Researcher: The target is large ribosomal subunit protein uL29 from Chloroflexota: MRVHDVRELNDDQLREELTKAYREYQNLRFRMTTNQLPDTNQPKLVRKSIARLKTIMRERGLDQ

The starting antibody Fv, numbered sequentially along its heavy (HC) and light (LC) chains, is: VH: EVQLVQSGAEVKKPGASVKVSCKASGYTSLVDYTHWVRQAPGQGLEWIGGITLHKGRTIYRRKFQGRVTMTADTSTSTVYMELSSLRSEDTAVYYCAREYFDPVPYWGQGTLVTVSS VL: DVQVTQSPSSLSASVGDRVTITCRSSQSIDADDDDNYLSWYLHKPGKAPQLLIYEISTRESGVPDRFSGSGSGTDFTLTISSLQPEDFATYYCMQDYNYRLTFGQGTKVEIK

This is the structural model for those sequences.
């Protein structure tokens, strides 16, 4: 997830992308808990991307 | 789980155009690029270009500029690649590949495009 | 434009051998550059390419730990610590520089 592409999203799109990323993170956690996902770095990738989205939301004053 | 499904094989004559589709299921992002990569017989992997769903932003390899058009349908999570003025050298398997939070792990099954007289 | 060159173009090895493939790029990879990534792919005839390593050294999900990546600057290495029969394939390094992907020419690995 590239920061300059994220910056082009409007506020509603940014909120939706964050919601989708949280859903994906929960899906990965569920699959790991049920042994449906092998050893992986995917949850780390998703957390890093969530952090990027939150940074842009904070810059816009949307995260309070 | 992300899956990419491409349209079926095509046979074309020189000078024609081909349009290949790539539909994603599972996680989908407005900002993740979908790339198109081809492999001609006996050749390596060759990047053609990429597109995001957001505003249909495209980046084309210079070699294909003017012959390739990529479009996106956000409502169906489908991207398209159209290659025009086909030559025999364009005979290849065409893959779509999607970014997933940076890396590019998900690839379609490939679409064979054959250009012959 | 970025140029990416692999070495060797092909090799033959026995099961259990350590295999090393190198990749050299005309565009240096800086640790602080968010738009500059190096990955390794495995490709078998009739199959889609399979991501092995991304961000120089991170293994993709489900990839055996016999595969490792290393390197910095312009020089990068894929290592297979103990070659298995299923590792017969062509290997590609790929650099993503400002959203443009460049593949190396490939290294064909043949099992004796």
């Amino acid at each position: 997830m590239r920061v300059h592409d994220v910056r082009e999203l409007n506020d509603d799109q940014l909120r939706e992308e964050l919601t989708k990323a949280y859903r994906e993170y929960q899906n990965l956690r569920f699959r790991m808990t049920t042994n449906q996902l092998p050893d992986t770095n995917q949850p780390k990738l998703v957390r890093k991307s969530i952090a990027r989205l939150k940074t842009i939301m904070r810059e816009r004053g949307l995260d309070q | 789980e992300v899956q990419l499904v491409q349209s079926g094989a095509e046979v074309k004559k020189p000078g024609a155009s081909v349009k290949v589709s790539c539909k994603a299921s599972g996680y989908t992002s407005l900002v993740d690029y979908t790339h198109w990569v081809r492999q001609a017989p006996g050749q390596g992997l060759e990047w053609i270009g990429g597109i995001t769903l957001h505003k249909g932003r495209t980046i084309y390899r210079r070699k294909f500029q003017g012959r390739v058009t990529m479009t996106a349908d956000t409502s169906t999570s489908t991207v398209y690649m159209e290659l025009s003025s086909l030559r025999s050298e364009d005979t290849a398997v065409y893959y779509c590949a999607r970014e997933y939070f940076d890396p590019v792990p998900y690839w379609g099954q490939g679409t064979l495009v054959t250009v012959s007289s | 434009d970025v140029q990416v060159t692999q070495s060797p173009s092909s090799l033959s090895a026995s099961v259990g051998d350590r295999v090393t493939i190198t990749c050299r790029s005309s565009q240096s990879i800086d640790a602080d550059d968010d738009d500059n990534y190096l990955s390794w792919y495995l490709h078998k005839p009739g199959k889609a390419p399979q991501l092995l390593i991304y961000e120089i050294s991170t293994r993709e999900s489900g990839v055996p730990d016999r595969f490792s990546g290393s390197g910095s600057g312009t020089d990068f290495t894929l290592t297979i610590s103990s070659l298995q029969p299923e590792d017969f394939a062509t290997y590609y390094c790929m650099q993503d520089y400002n959203y443009r992907l460049t593949f190396g020419q490939g290294t064909k690995v043949e099992i004796k």

Modeller: All structures and changes in binding here are predicted, not measured.

Researcher: HC K55, in CDR-H2, has no lasting contact with the target. Is predicted binding worse or better with HC K55→R?

Modeller: Neither; it is essentially unchanged. Arginine finds no stable partner either, so this probably just exchanges one unengaged positive charge for another. Lysine stays.

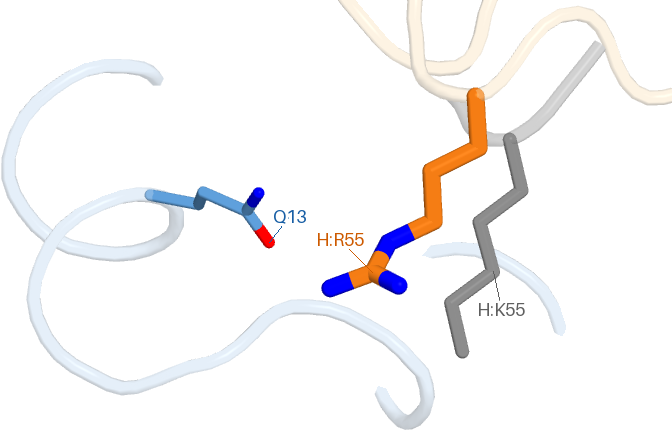
HC K55→R beside target Q13, with the old side chain gray, the new one orange and target residues blue. These views use one predicted model apiece and draw its polar contacts as dashes; the text counts only contacts that most of the models share.

Researcher: LC Y99, in CDR-L3, rests against target R2 and H4. Would LC Y99→V be considered affinity-maturing?

Modeller: No, it is predicted to erode affinity. The antibody adopts a different pose, with valine against target R29. A small hydrophobic side chain may be unable to hold the loop at the original polar site.

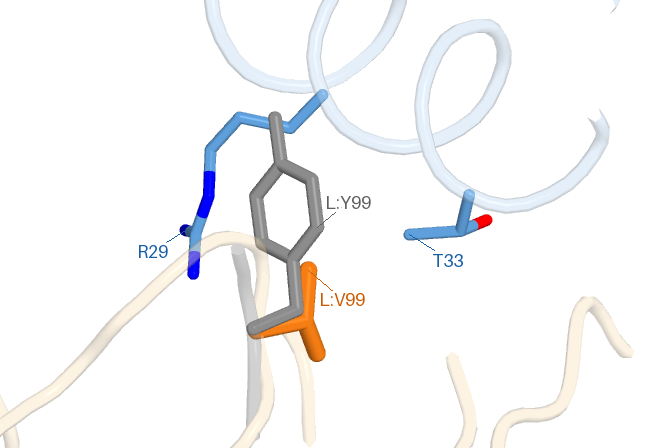
LC Y99→V with target R29 and T33, the old binder overlaid on the new pose.

Researcher: Is LC Y99→M, replacing that same tyrosine beside target R2 and H4, an improvement or a regression in binding?

Modeller: A large predicted regression. The pose changes here too, and methionine meets target R29, F30 and T33. A longer, flexible hydrophobic chain apparently cannot stand in for tyrosine either.

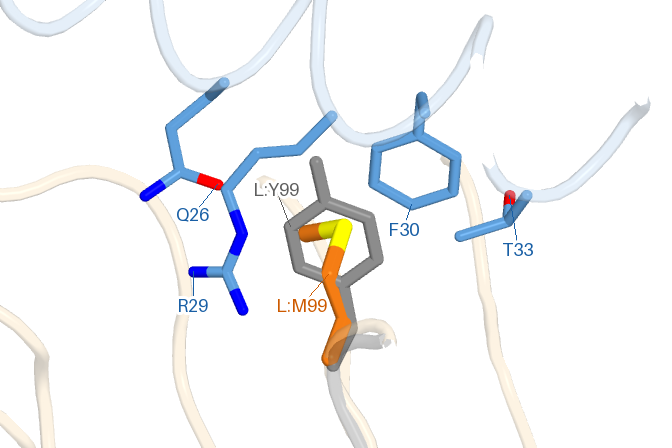
LC Y99→M with target Q26, R29, F30 and T33, the old binder overlaid on the new pose.

Researcher: HC E99, in CDR-H3, forms a salt bridge with target R2. Would swapping the running best for the HC E99→D mutant improve our hit?

Modeller: No, a setback is predicted. Aspartate keeps the charge but makes no consistent contact, probably because it is one carbon shorter. The lost bridge need not be the whole explanation.

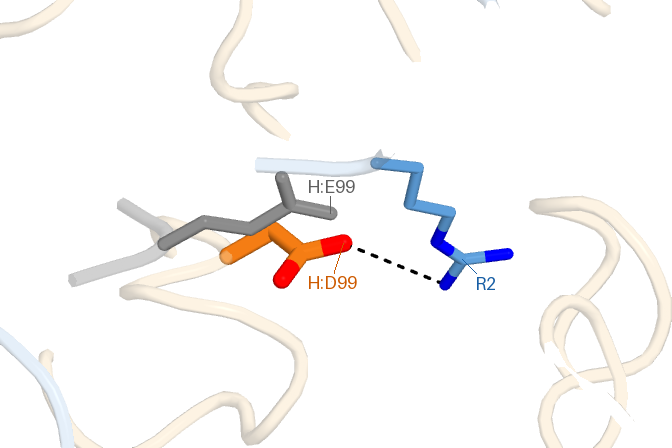
HC E99→D with target R2.

Researcher: HC Y106, also in CDR-H3, hydrogen-bonds to target Q42. What does HC Y106→N do to complex formation?

Modeller: Complex formation is predicted to be disfavoured. Asparagine loses touch with the target, likely for lack of reach. New backbone hydrogen bonds from HC E1 to target E24 and HC F101 to target M1 do not appear to compensate.

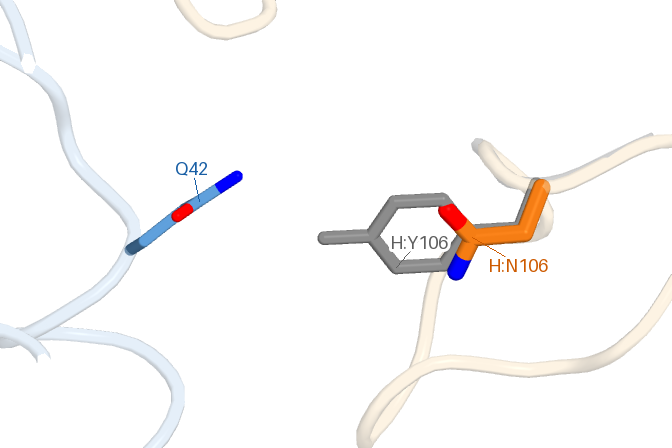
HC Y106→N with target Q42.

Researcher: HC H54, in CDR-H2, lies against target E8 and L9 and hydrogen-bonds to the E8 backbone. Is binding worse or better with HC H54→L?

Modeller: Better, by prediction, and this mutant becomes the running best. Leucine keeps only the contact with target L9, a hydrophobic neighbour that plausibly suits it better than histidine. Elsewhere, HC Y100 gains contact with target V46 and HC D102 packs against target M1, while HC S29 loses its hydrogen bond to target E17.

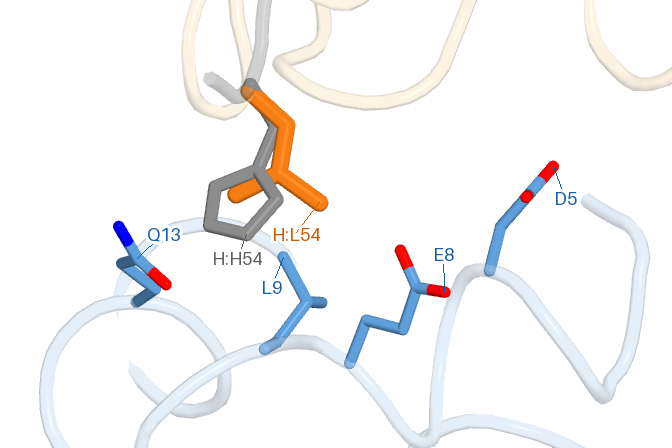
HC H54→L with target D5, E8, L9 and Q13.

Researcher: LC N98, in CDR-L3, only grazes target R2. Would LC N98→W mature affinity?

Modeller: No, predicted affinity stays flat, so asparagine remains. Tryptophan leans on target H4, which also gains hydrogen bonds from LC D35 and LC Y99. However, HC D102 loses its salt bridge to target R52, and the changes may cancel.

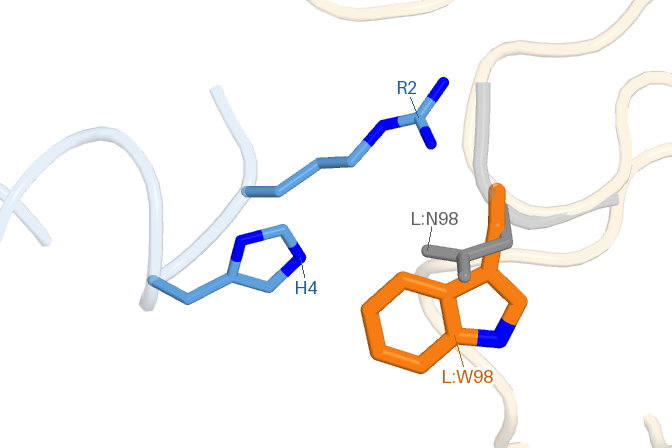
LC N98→W with target R2 and H4.

Researcher: HC S29, in CDR-H1, now just brushes target M1, E17 and K20. Is HC S29→R an improvement or a regression over the running best?

Modeller: A large regression in predicted binding. Arginine settles against target M1, and despite some added packing elsewhere, three interactions disappear: HC L30's backbone bond to target E17, HC F101's contact with target E24 and HC D102's bridge to target R52. The bulkier residue may unsettle the surrounding loops.

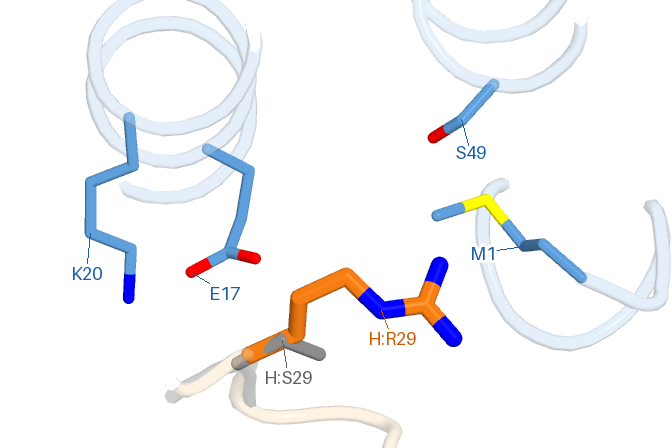
HC S29→R with target M1, E17, K20 and S49.

Researcher: LC Y54, a framework residue, sits against target L45. Would switching to LC Y54→H improve our hit?

Modeller: No, it is modelled as a lateral change and is not kept. Histidine scarcely reaches target L45, and the links from HC D102 to target R52 and LC R59 to target N41 are lost. This suggests that tyrosine's packing here contributes little.

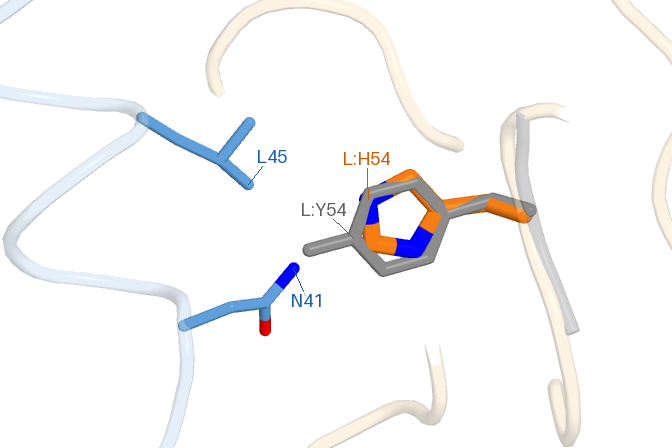
LC Y54→H with target N41 and L45.

Researcher: HC E99→R reverses the charge that pairs with target R2. What is the outcome for complex formation?

Modeller: It is predicted to be unaffected, and glutamate stays. Arginine puts like charges close together, but HC D102 leaves target M1 and R52 to pair with R2, perhaps compensating. The original bridge therefore seems replaceable, and its loss alone does not explain the aspartate result.

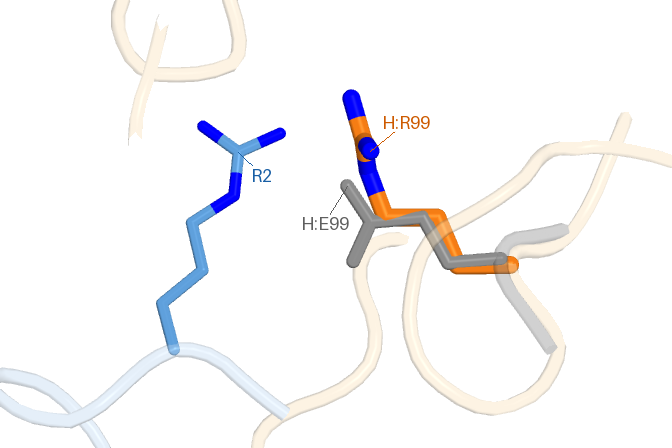
HC E99→R with target R2.

Researcher: Back at the tyrosine against target L45, is binding worse or better with LC Y54→I?

Modeller: Neither, in the predictions, so tyrosine is retained. Isoleucine still contacts target L45. The LC R59 backbone bond to target N41 goes, while HC S29 regains target E17. This position apparently does not need an aromatic ring.

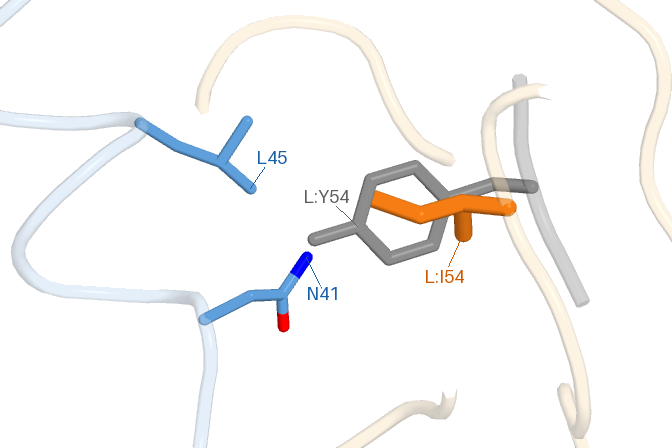
LC Y54→I with target N41 and L45.

Researcher: HC Y27, in CDR-H1, lies along target K20 and E24. Would HC Y27→F count as affinity-maturing?

Modeller: No, computed affinity stays level, and the mutation is left out. Phenylalanine covers the same two helix residues, although HC F101 loses contact with target E24. The ring probably does the work, with little help from the hydroxyl.

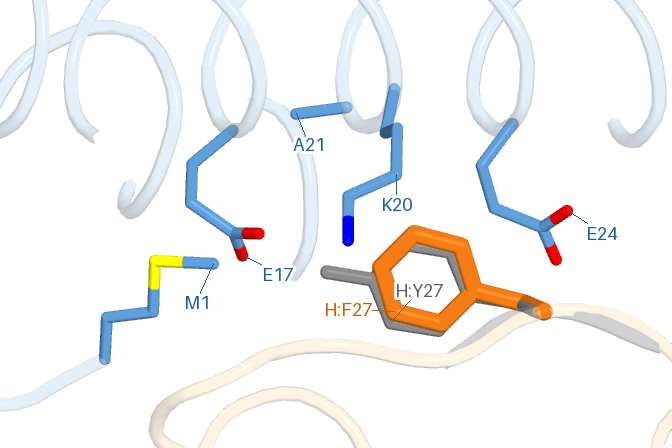
HC Y27→F with target M1, E17, K20, A21 and E24.

Researcher: HC V31, in CDR-H1, nestles among target M1, D5 and L9. Is HC V31→K an improvement or a regression?

Modeller: A predicted regression. Lysine keeps those contacts and adds salt bridges to target D5 and E8. However, HC R57 loses its own bridge to target D5, and HC L30 comes off target L9. The new charge may compete with an existing partner while disturbing hydrophobic packing.

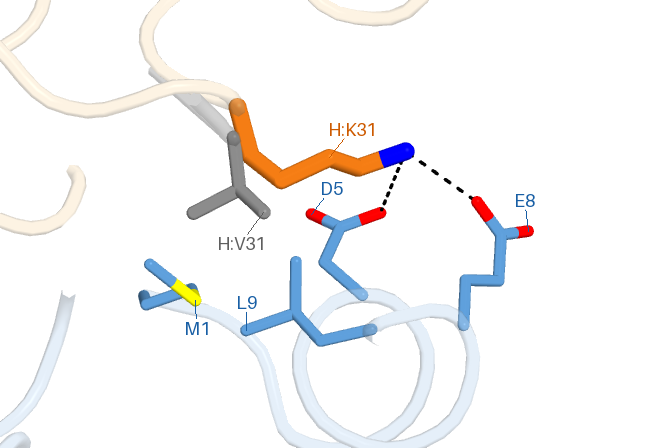
HC V31→K with target M1, D5, E8 and L9.

Researcher: In the running best, LC Y99 touches target R2 and D5, hydrogen-bonding to the latter. Would adopting LC Y99→E improve our hit?

Modeller: No, the prediction is a sideways move, and tyrosine stays. Glutamate forms a salt bridge with target R2 but sits near the negative D5, so attraction and repulsion may balance. Unlike valine and methionine, it offers a polar group, which may be why it is tolerated.

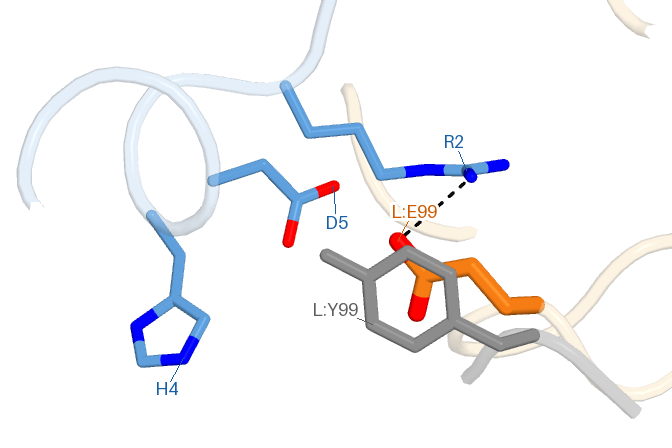
LC Y99→E with target R2, H4 and D5.

Researcher: HC D102, in CDR-H3, touches target M1, hydrogen-bonds to its backbone and forms a salt bridge with target R52. How does HC D102→G affect complex formation?

Modeller: Complex formation is predicted to be favoured, and the mutation joins HC H54→L in the running best. Glycine hardly contacts target M1, but neighbouring HC F101 gains a backbone-to-backbone hydrogen bond with it. Target K48 gains a hydrogen bond from the LC D34 backbone and a salt bridge from LC D35, while HC E99 loses its bridge to target R2. Removing the side chain may let CDR-H3 settle and the acidic CDR-L1 approach the basic face of the helix.

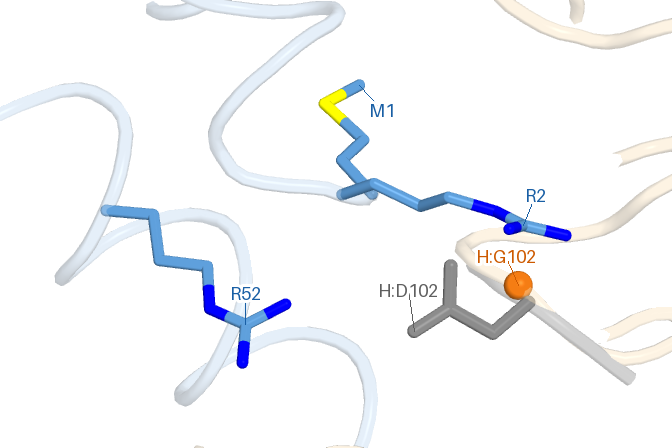
HC D102→G with target M1, R2 and R52.

Researcher: HC L54 rests on target L9. Is binding worse or better with HC L54→Y?

Modeller: It is predicted to be much worse. Tyrosine touches target L9 and Q13 and bonds to the E8 backbone, as histidine did. Across the interface, CDR-L1 loses both links to target K48, and LC D34 replaces LC D35 at target R52. The larger ring may shift the antibody at the expense of distant contacts.

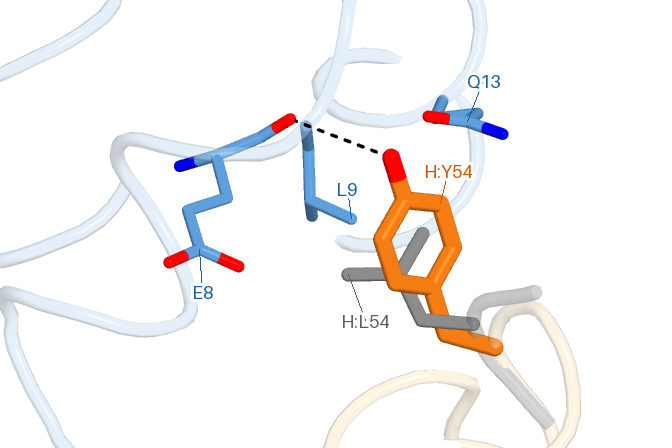
HC L54→Y with target E8, L9 and Q13.

Researcher: Would HC V31→F, replacing the valine among target M1, D5 and L9, mature affinity?

Modeller: No, predicted affinity erodes sharply. Phenylalanine keeps those neighbours and adds target E17, but both CDR-L1 links to target K48 vanish, as does LC Y37's contact with target R2. Together with the lysine result, this suggests a site sized for a small residue.

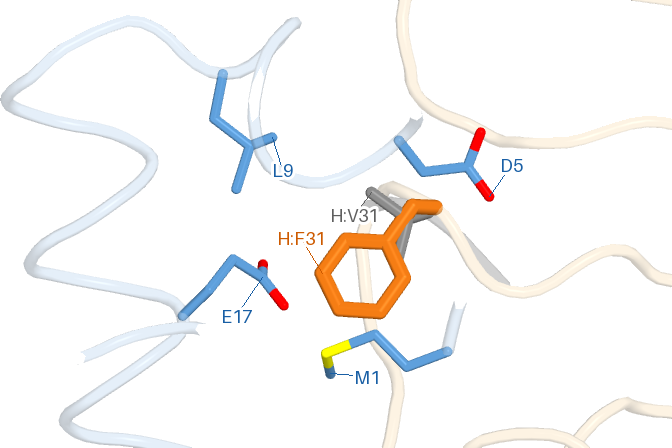
HC V31→F with target M1, D5, L9 and E17.

Researcher: LC Y97, in CDR-L3, hydrogen-bonds through its backbone to target R2. Would moving to LC Y97→T improve our hit?

Modeller: No, it is a predicted setback. Threonine holds no contact, and LC D96 also loses its backbone bond to target R2. The CDR-L1 links to target K48 go too, although LC D34 gains a bridge to target R52. The tyrosine side chain may support the loop shape that presents those backbone groups.

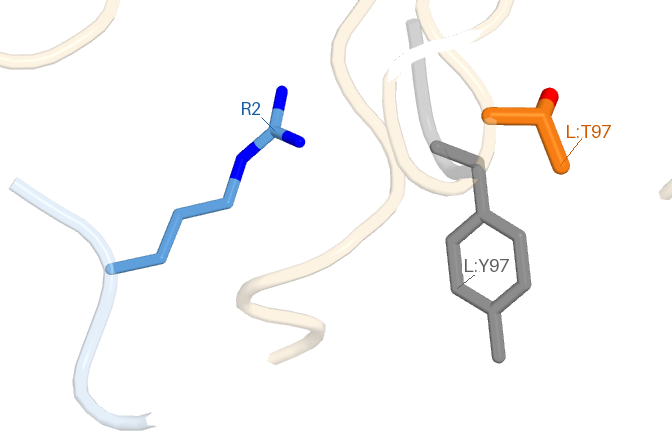
LC Y97→T with target R2.

Researcher: Which design is best overall?

Modeller: The one carrying HC H54→L and HC D102→G. It is predicted to bind far better than the start, with a confidently modelled interface: VH: EVQLVQSGAEVKKPGASVKVSCKASGYTSLVDYTHWVRQAPGQGLEWIGGITLLKGRTIYRRKFQGRVTMTADTSTSTVYMELSSLRSEDTAVYYCAREYFGPVPYWGQGTLVTVSS VL: DVQVTQSPSSLSASVGDRVTITCRSSQSIDADDDDNYLSWYLHKPGKAPQLLIYEISTRESGVPDRFSGSGSGTDFTLTISSLQPEDFATYYCMQDYNYRLTFGQGTKVEIK

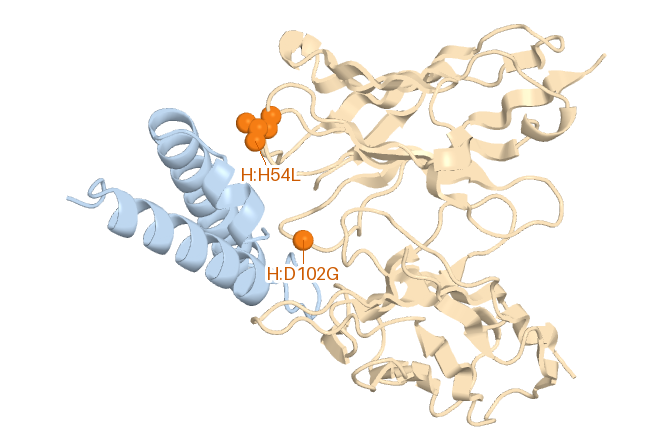
The final complex, with the target pale blue, the binder pale orange and the changes HC H54→L and HC D102→G as orange spheres.

Researcher: What does this target want from a binder?

Modeller: The predictions favour aromatic CDR-H3 residues against the helices. HC F101 spans target M1, A21, E24, L45, V46 and S49, and HC Y100 meets target E24, Q42 and V46, though neither is tested by mutation. HC Y106 seems to need its reach to target Q42. Around target L9, they favour modest aliphatic side chains, valine at HC 31 and leucine at HC 54, with a small residue at HC 29.

They also favour glycine at HC 102, acidic LC D35 facing target K48 and R52, and a CDR-L3 that holds target R2 through LC D96, LC Y97 and a tyrosine or glutamate at LC 99. LC 54 is permissive, and HC 27 accepts tyrosine or phenylalanine.

They argue against bulky replacements at HC 29, 31 and 54, valine or methionine at LC 99, threonine at LC 97 and aspartate at HC 99. An added local contact can come with a worse prediction when interactions elsewhere are lost.